User: The target is a DUF4325 domain-containing protein from unclassified Spirochaetota.

Target sequence: MIIDVAKIAKEVKVKLPDLITRPVGRMMYAATAGKLSIIGAGETVILDFNSVKVIDSSFIDEYIVKLILDSREKDFYLKLRNISPISEINIDSVFNSYSNYKETRIAVAREEMGKNNRFYIGPLAEQESDIMDYLRLNMNAGIEDISRFSGIDFNVLKILLDELSILRVIRRNNGEFSPV

Starting binder: NIEFVDEDGTLRGTATAYDADGEELATVTLAVSRETFRRPDVSEEEVELYARARLAADIMYKLDEQVEEVLAQ

Here is the predicted structure of the unmutated complex.
Amino acid sequence: MIIDVAKIAKEVKVKLPDLITRPVGRMMYAATAGKLSIIGAGETVILDFNSVKVIDSSFIDEYIVKLILDSREKDFYLKLRNISPISEINIDSVFNSYSNYKETRIAVAREEMGKNNRFYIGPLAEQESDIMDYLRLNMNAGIEDISRFSGIDFNVLKILLDELSILRVIRRNNGEFSPV
Amino acid sequence: NIEFVDEDGTLRGTATAYDADGEELATVTLAVSRETFRRPDVSEEEVELYARARLAADIMYKLDEQVEEVLAQ
Repeated sequence: MIIDVAKIAKEVKVKLPDLITRPVGRMMYAATAGKLSIIGAGETVILDFNSVKVIDSSFIDEYIVKLILDSREKDFYLKLRNISPISEINIDSVFNSYSNYKETRIAVAREEMGKNNRFYIGPLAEQESDIMDYLRLNMNAGIEDISRFSGIDFNVLKILLDELSILRVIRRNNGEFSPV
Repeated sequence: NIEFVDEDGTLRGTATAYDADGEELATVTLAVSRETFRRPDVSEEEVELYARARLAADIMYKLDEQVEEVLAQ
């Protein structure tokens, strides 16, 4: 399913190109959550930020963070599309701050490579980032293939893959892993 | 309000939130260096943008935490 964020903004009468403040985030979240009521388990939701130039920390907390938390509860995968460079900085900053203040990590897959050459936003460790890169290039792999590529100890790798799966930045199907 | 001091390649920032009467509600601090970005080509402008964005997020969650503590009592 693709959610056109600019279309949602028009439906709730919010002016573009900037999406800022908690009230705007709440309106956008309510409208988007309503459209996601029909989503099936394990499906991918793409949030398309085409025509959106800036989103601020308050909006991100009310919209993107809430949808990430929903994705864990309702078993769907969230992916971001068309994130501007300044919005990327703001999202990464919120996710890092959230992880510190809430004592749990959040992260999200993205469709386009960011300025940091990553297909995700959030506080992933270096080894986790390497796993993300491997899966993006190979599209599907078992733990043995990932261990062979990364040189990561098998027991450590199991933990890293579990954490990435909980973050919902990778898929797990029958012992195989794939990008979101 | 956000203020920065650059100390030999480490950008140190402080953000302070105030109520309507000018009383301080919360203060957060941050130190950022180029090593935080894991990229050798990061610009001084990018470092400052990240520091500002992170302090804005930190003060937001700090304030939320304080409100939740009051409501829980």

Model: All structures and changes in binding described here are computed predictions, unconfirmed by measurement.

User: The first trial is R54->K. The binder's R54 lies against target S93, N96 and S97, with a backbone hydrogen bond to S93. What happens?

Model: The predicted effect is neutral, so the starting binder remains the parent sequence. Lysine loses the hydrogen bond but touches the same residues, suggesting that another long, positive side chain can serve here.

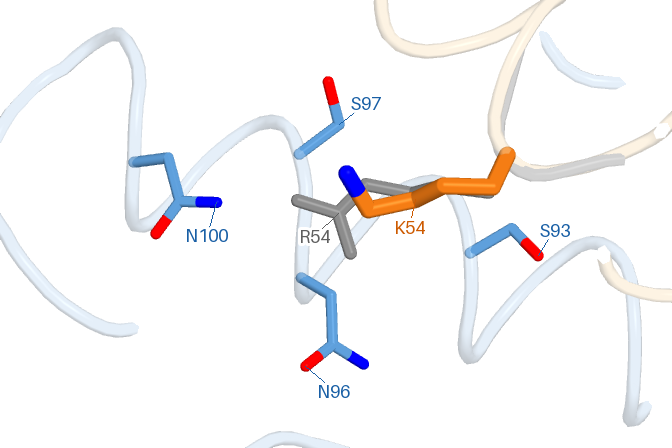
R54->K near target S93, N96 and S97, with the old side chain gray, the new one orange and target residues blue. Throughout, dashed lines are the polar contacts of just the one model drawn; some don't hold up in repeat predictions, and the text doesn't count them.

User: What about Y61->A + K62->I? Binder Y61 hydrogen-bonds to target D61 and nestles among V94, S97, Y98, Y101 and K102, while binder K62 leans on Y101.

Model: The modelled interface deteriorates sharply, and no reliable bound arrangement emerges. Removing the tyrosine's ring and hydroxyl probably empties a central site, although K62->I may contribute.

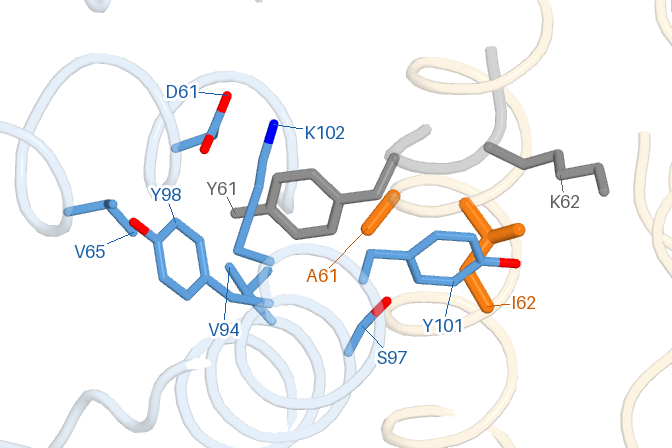
Y61->A + K62->I overlaid on the parent's pose, near target D61, V94, Y98 and Y101.

User: And A53->D? This alanine in the binder's helix only grazes target I89, N90 and S93.

Model: The substitution is predicted to diminish binding greatly, leaving the binder's placement uncertain. Aspartate probably forces a charge into a tight space beside hydrophobic I89, where it would have to shed water.

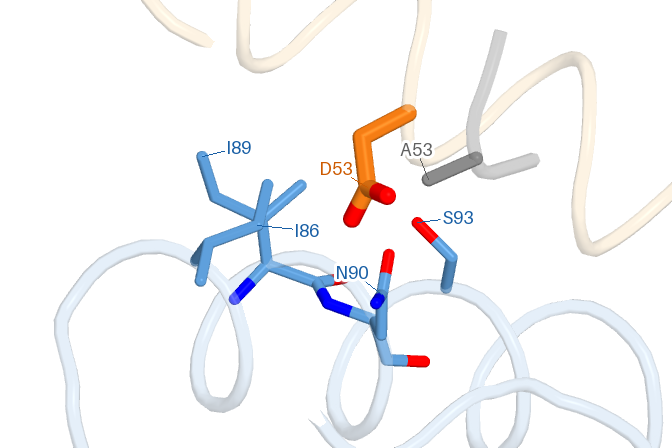
A53->D overlaid on the parent's pose, near target I89, N90 and S93.

User: How does E65->Q fare, where the binder's glutamate brushes target Y101?

Model: The modelled interface is essentially unchanged, and the parent sequence stays. Glutamine brushes Y101 too, so the charge seems unimportant here.

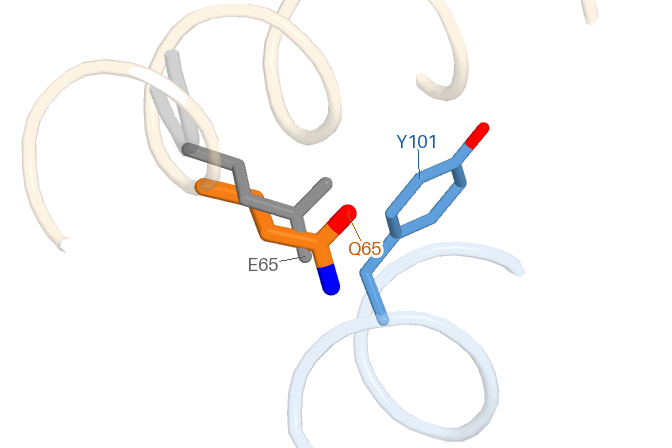
E65->Q beside target Y101.

User: What does E46->L do? Binder E46 makes only faint contact with target K115.

Model: Predicted binding holds steady, so E46 stays. Leucine lightly touches target I89 instead, and binder Y50 settles against I89. Apparently one marginal contact replaces another.

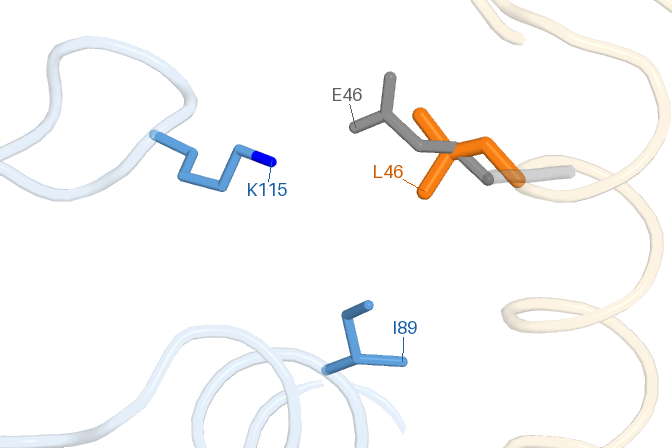
E46->L near target I89 and K115.

User: Consider R39->E + R54->S. R39, in a binder loop, rests on target N116, and R54 lies along target S93, N96 and S97.

Model: The predicted effect is strongly negative, with no trustworthy model of the complex. Serine lacks the reach of arginine or lysine, and glutamate reverses a loop charge. Either could be responsible.

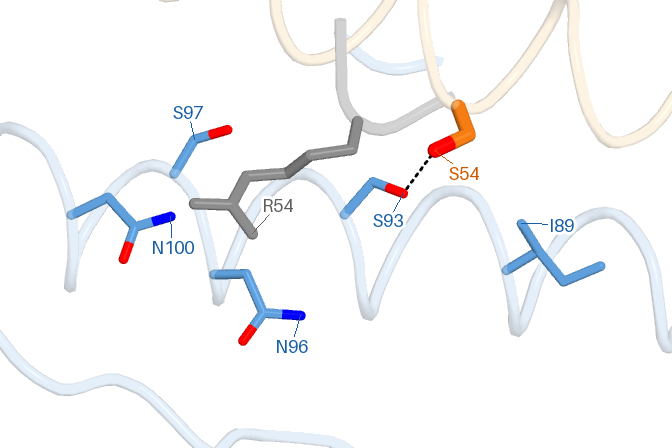
R54->S near target S93, N96 and S97.

User: What of R38->P + L49->V? In the binder's loop, R38 sits near the similarly charged target R118, and in its helix, L49 presses on target I89.

Model: The modelled interface improves, and this variant becomes the parent sequence. Proline makes no lasting target contact, while valine still meets I89. Binder R39 gains a salt bridge to target D92, and binder D41 a backbone hydrogen bond to target N116, although D41 also nears the negative D92 and binder R54 stops packing against S93.

Removing a repulsion and stiffening the loop may help it settle, or the smaller valine may fit better. The trial cannot separate these effects.

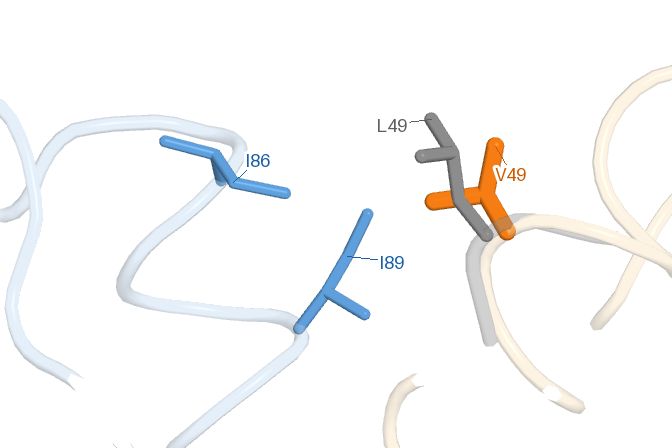
L49->V near target I86 and I89.

User: On that parent, what does E46->T + M60->L do? Binder E46 now forms a salt bridge with target K115, and binder M60 spreads across target R22, S57, S58, D61 and V94.

Model: Together they are predicted to diminish binding and are dropped. Threonine loses K115, and leucine keeps only S57 and D61. Binder A57 gains contact with target S93, but the loop's new bonds to D92 and N116 disappear. Branched leucine may follow this surface less well than flexible methionine, though the lost K115 salt bridge could also matter.

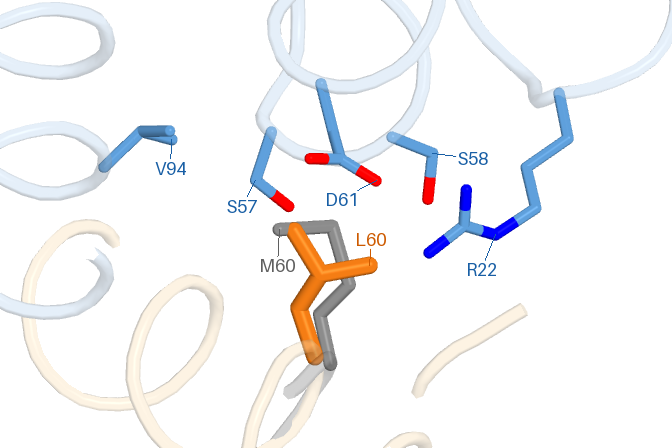
M60->L near target R22, S57, S58, D61 and V94.

User: What about D58->F + D64->W? Binder D58 hydrogen-bonds to target S97 and touches Y101. Binder D64 pairs with target R22, close to the negative D61.

Model: The modelled interface deteriorates severely, and the binder has no dependable placement. Bulky aromatics probably crowd these sites while removing a side-chain hydrogen bond and a salt bridge. Their separate shares are unknown.

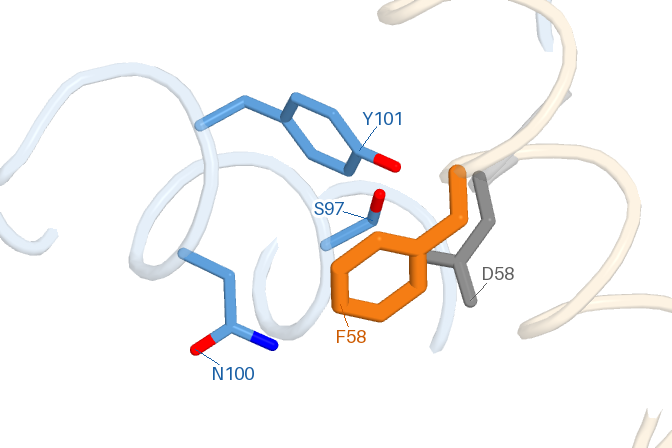
D58->F overlaid on the parent's pose, near target S97, N100 and Y101.

User: And V49->L + A53->L? Binder V49 contacts target I89, while A53 skims I89, N90 and S93.

Model: Here the predicted effect is heavily negative. L49 shifts to target I86, L53 presses on I89 and N90, and the binder's loop loses its bonds to D92 and N116. Since the starting binder accommodates L49, excess bulk at 53 is the likelier cause, though it is not tested alone.

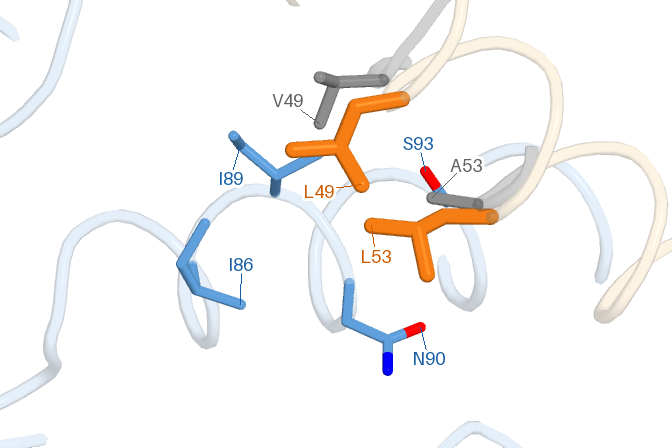
V49->L + A53->L near target I86, I89, N90 and S93.

User: How about A56->T, where the binder's alanine just reaches target S57?

Model: This substitution is predicted to boost binding and joins the parent sequence. Threonine still only grazes S57. Binder D41 no longer sits close to target D92, removing one repulsion, while binder R39 approaches target R118, adding another. These contacts do not clearly explain the gain.

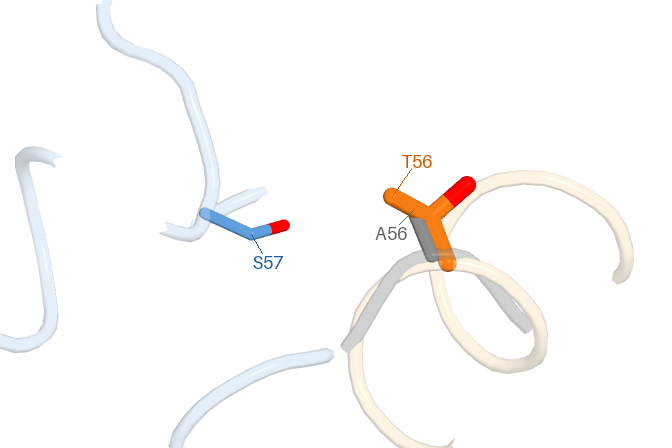
A56->T beside target S57.

User: What happens with A53->S, at the binder alanine that lightly touches target I89, N90 and S93?

Model: The predicted effect is about neutral, so alanine stays. Serine hydrogen-bonds to the I89 backbone and to N90 and S93, and binder R54 regains its packing and backbone hydrogen bond with S93. Serine seems small enough to fit, but its bonds may only repay the cost of taking a hydroxyl out of water.

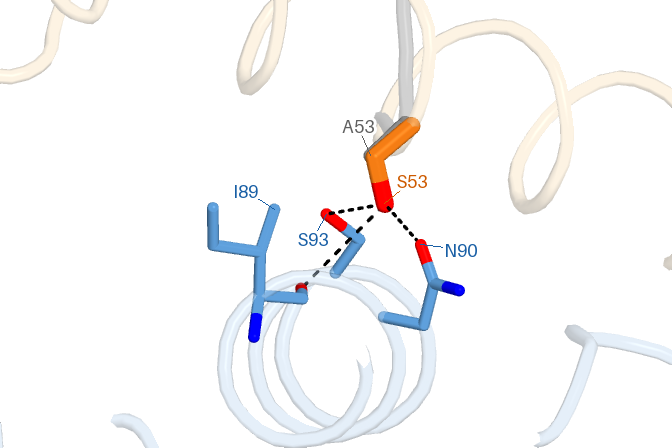
A53->S near target I89, N90 and S93.

User: And L11->V + A53->S? L11, on the binder's second strand, has no consistent target contact, and A53 grazes target I89, N90 and S93.

Model: The pair is predicted to diminish binding drastically, with no credible bound arrangement. Because A53->S alone is tolerated, suspicion falls on L11->V or the combination. The binder's own fold may suffer, but the contacts offer no explanation.

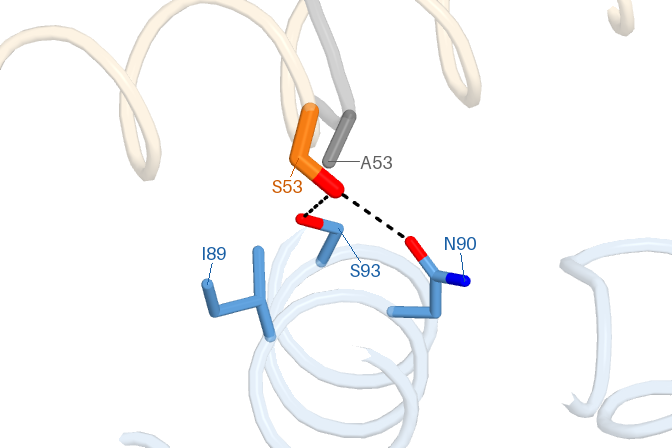
A53->S near target I89, N90 and S93.

User: What does Y50->K do? The binder's tyrosine rests against target I89 and K115.

Model: The modelled interface deteriorates greatly, and the binder's position becomes uncertain. Lysine probably cannot replace the ring's broad contact with I89, and it brings a positive charge near K115.

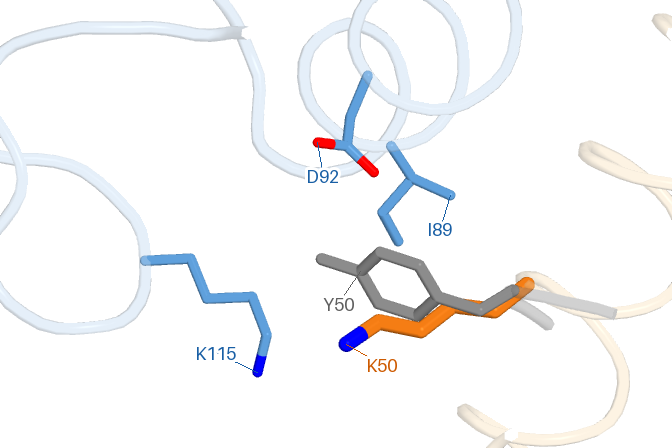
Y50->K overlaid on the parent's pose, near target I89, D92 and K115.

User: What about E48->L, at a binder helix position with no persistent target contact?

Model: Its predicted effect is negative, so E48 stays. Leucine does not engage the target either. Binder E68 gains a salt bridge to target K102, but binder D41 loses one to R118, and Y50 loses contact with K115. The effect seems indirect, perhaps through a shift in the helix and neighbouring loop.

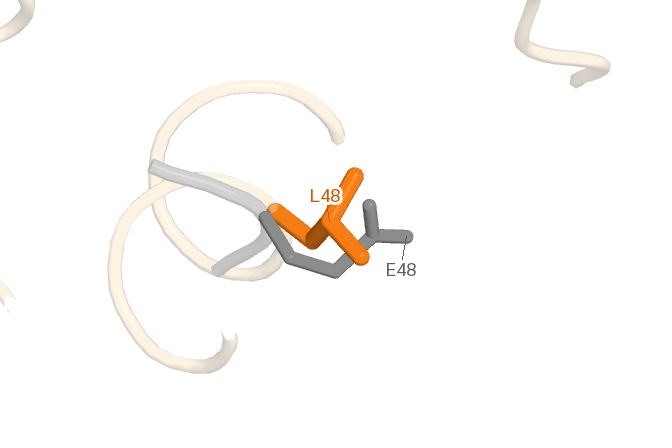
E48->L, with no target residue close enough to be drawn.

User: How does A53->S + D58->N fare? Binder A53 skims target I89, N90 and S93, while D58 hydrogen-bonds to target S97 and touches Y101.

Model: The modelled interface deteriorates markedly, giving no reliable complex. With serine tolerated alone, D58->N is the likelier cause. Asparagine is similar in size, so aspartate's charge or its particular hydrogen bonding may matter.

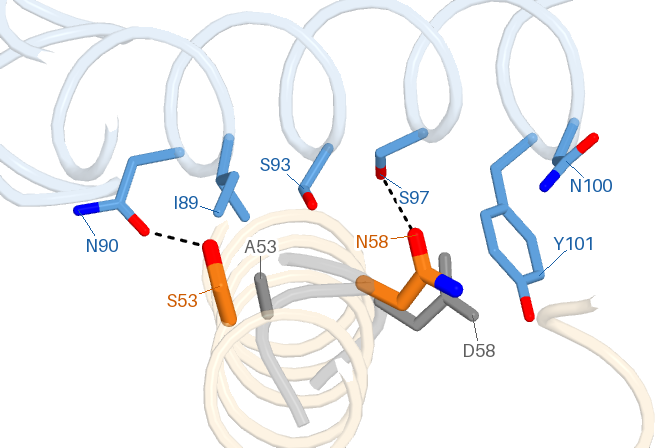
A53->S + D58->N near target I89, N90, S93, S97 and Y101.

User: And Y50->K + D58->N? Binder Y50 lies on target I89 and K115, and D58 meets target S97 and Y101.

Model: These substitutions are predicted to diminish binding steeply, again without a dependable placement. Y50->K does that by itself, so this trial says little about asparagine beyond its failure to compensate.

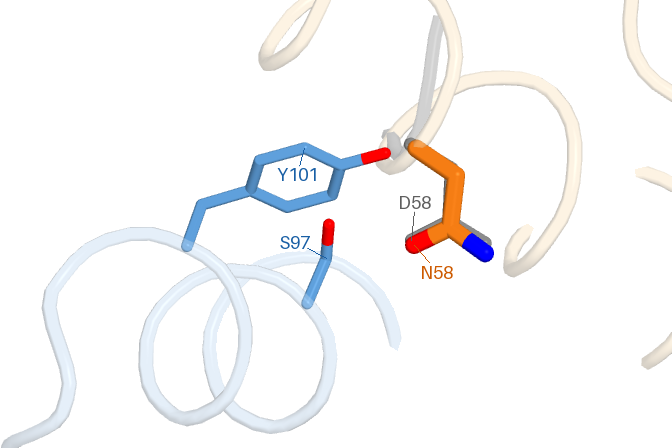
D58->N overlaid on the parent's pose, near target S97 and Y101.

User: Which design comes out best overall?

Model: The one carrying R38->P + L49->V + A56->T. Its modelled interface improves greatly over the starting binder's and is predicted with confidence.

Final binder: NIEFVDEDGTLRGTATAYDADGEELATVTLAVSRETFPRPDVSEEEVEVYARARLTADIMYKLDEQVEEVLAQ

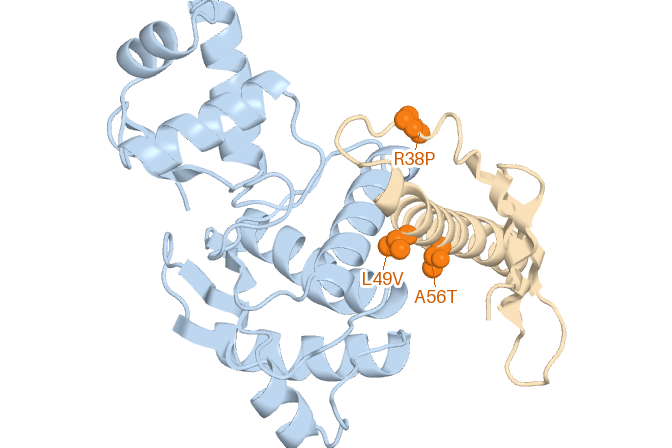
The final complex, with the target pale blue, the binder pale orange and side chains that differ from the start as orange spheres.

User: What does this target want from a binder?

Model: The predictions favor a helix with aromatic side chains at two sites: binder Y50 against target I89 and K115, and binder Y61 among target V94, Y98 and Y101, hydrogen-bonded to D61. Around them, they favor binder D58 bonding to target S97, flexible M60 across target S57 and S58, and D64 paired with target R22. Of these, only Y50 is tested alone, so the case for the others rests on contacts and paired substitutions.

On the binder, position 53 suits a small, uncharged residue, 54 a long arginine or lysine, and 56 threonine over alanine. P38 and V49 are favored together, with the loop's R39 pairing with target D92 and D41 with target R118. Positions 46 and 65 appear more permissive.

The predictions argue against aspartate or added bulk at 53, lysine at 50, and replacing the acids at 58 and 64 with aromatics. They also suggest keeping binder E48 and probably L11, even though neither steadily touches the target.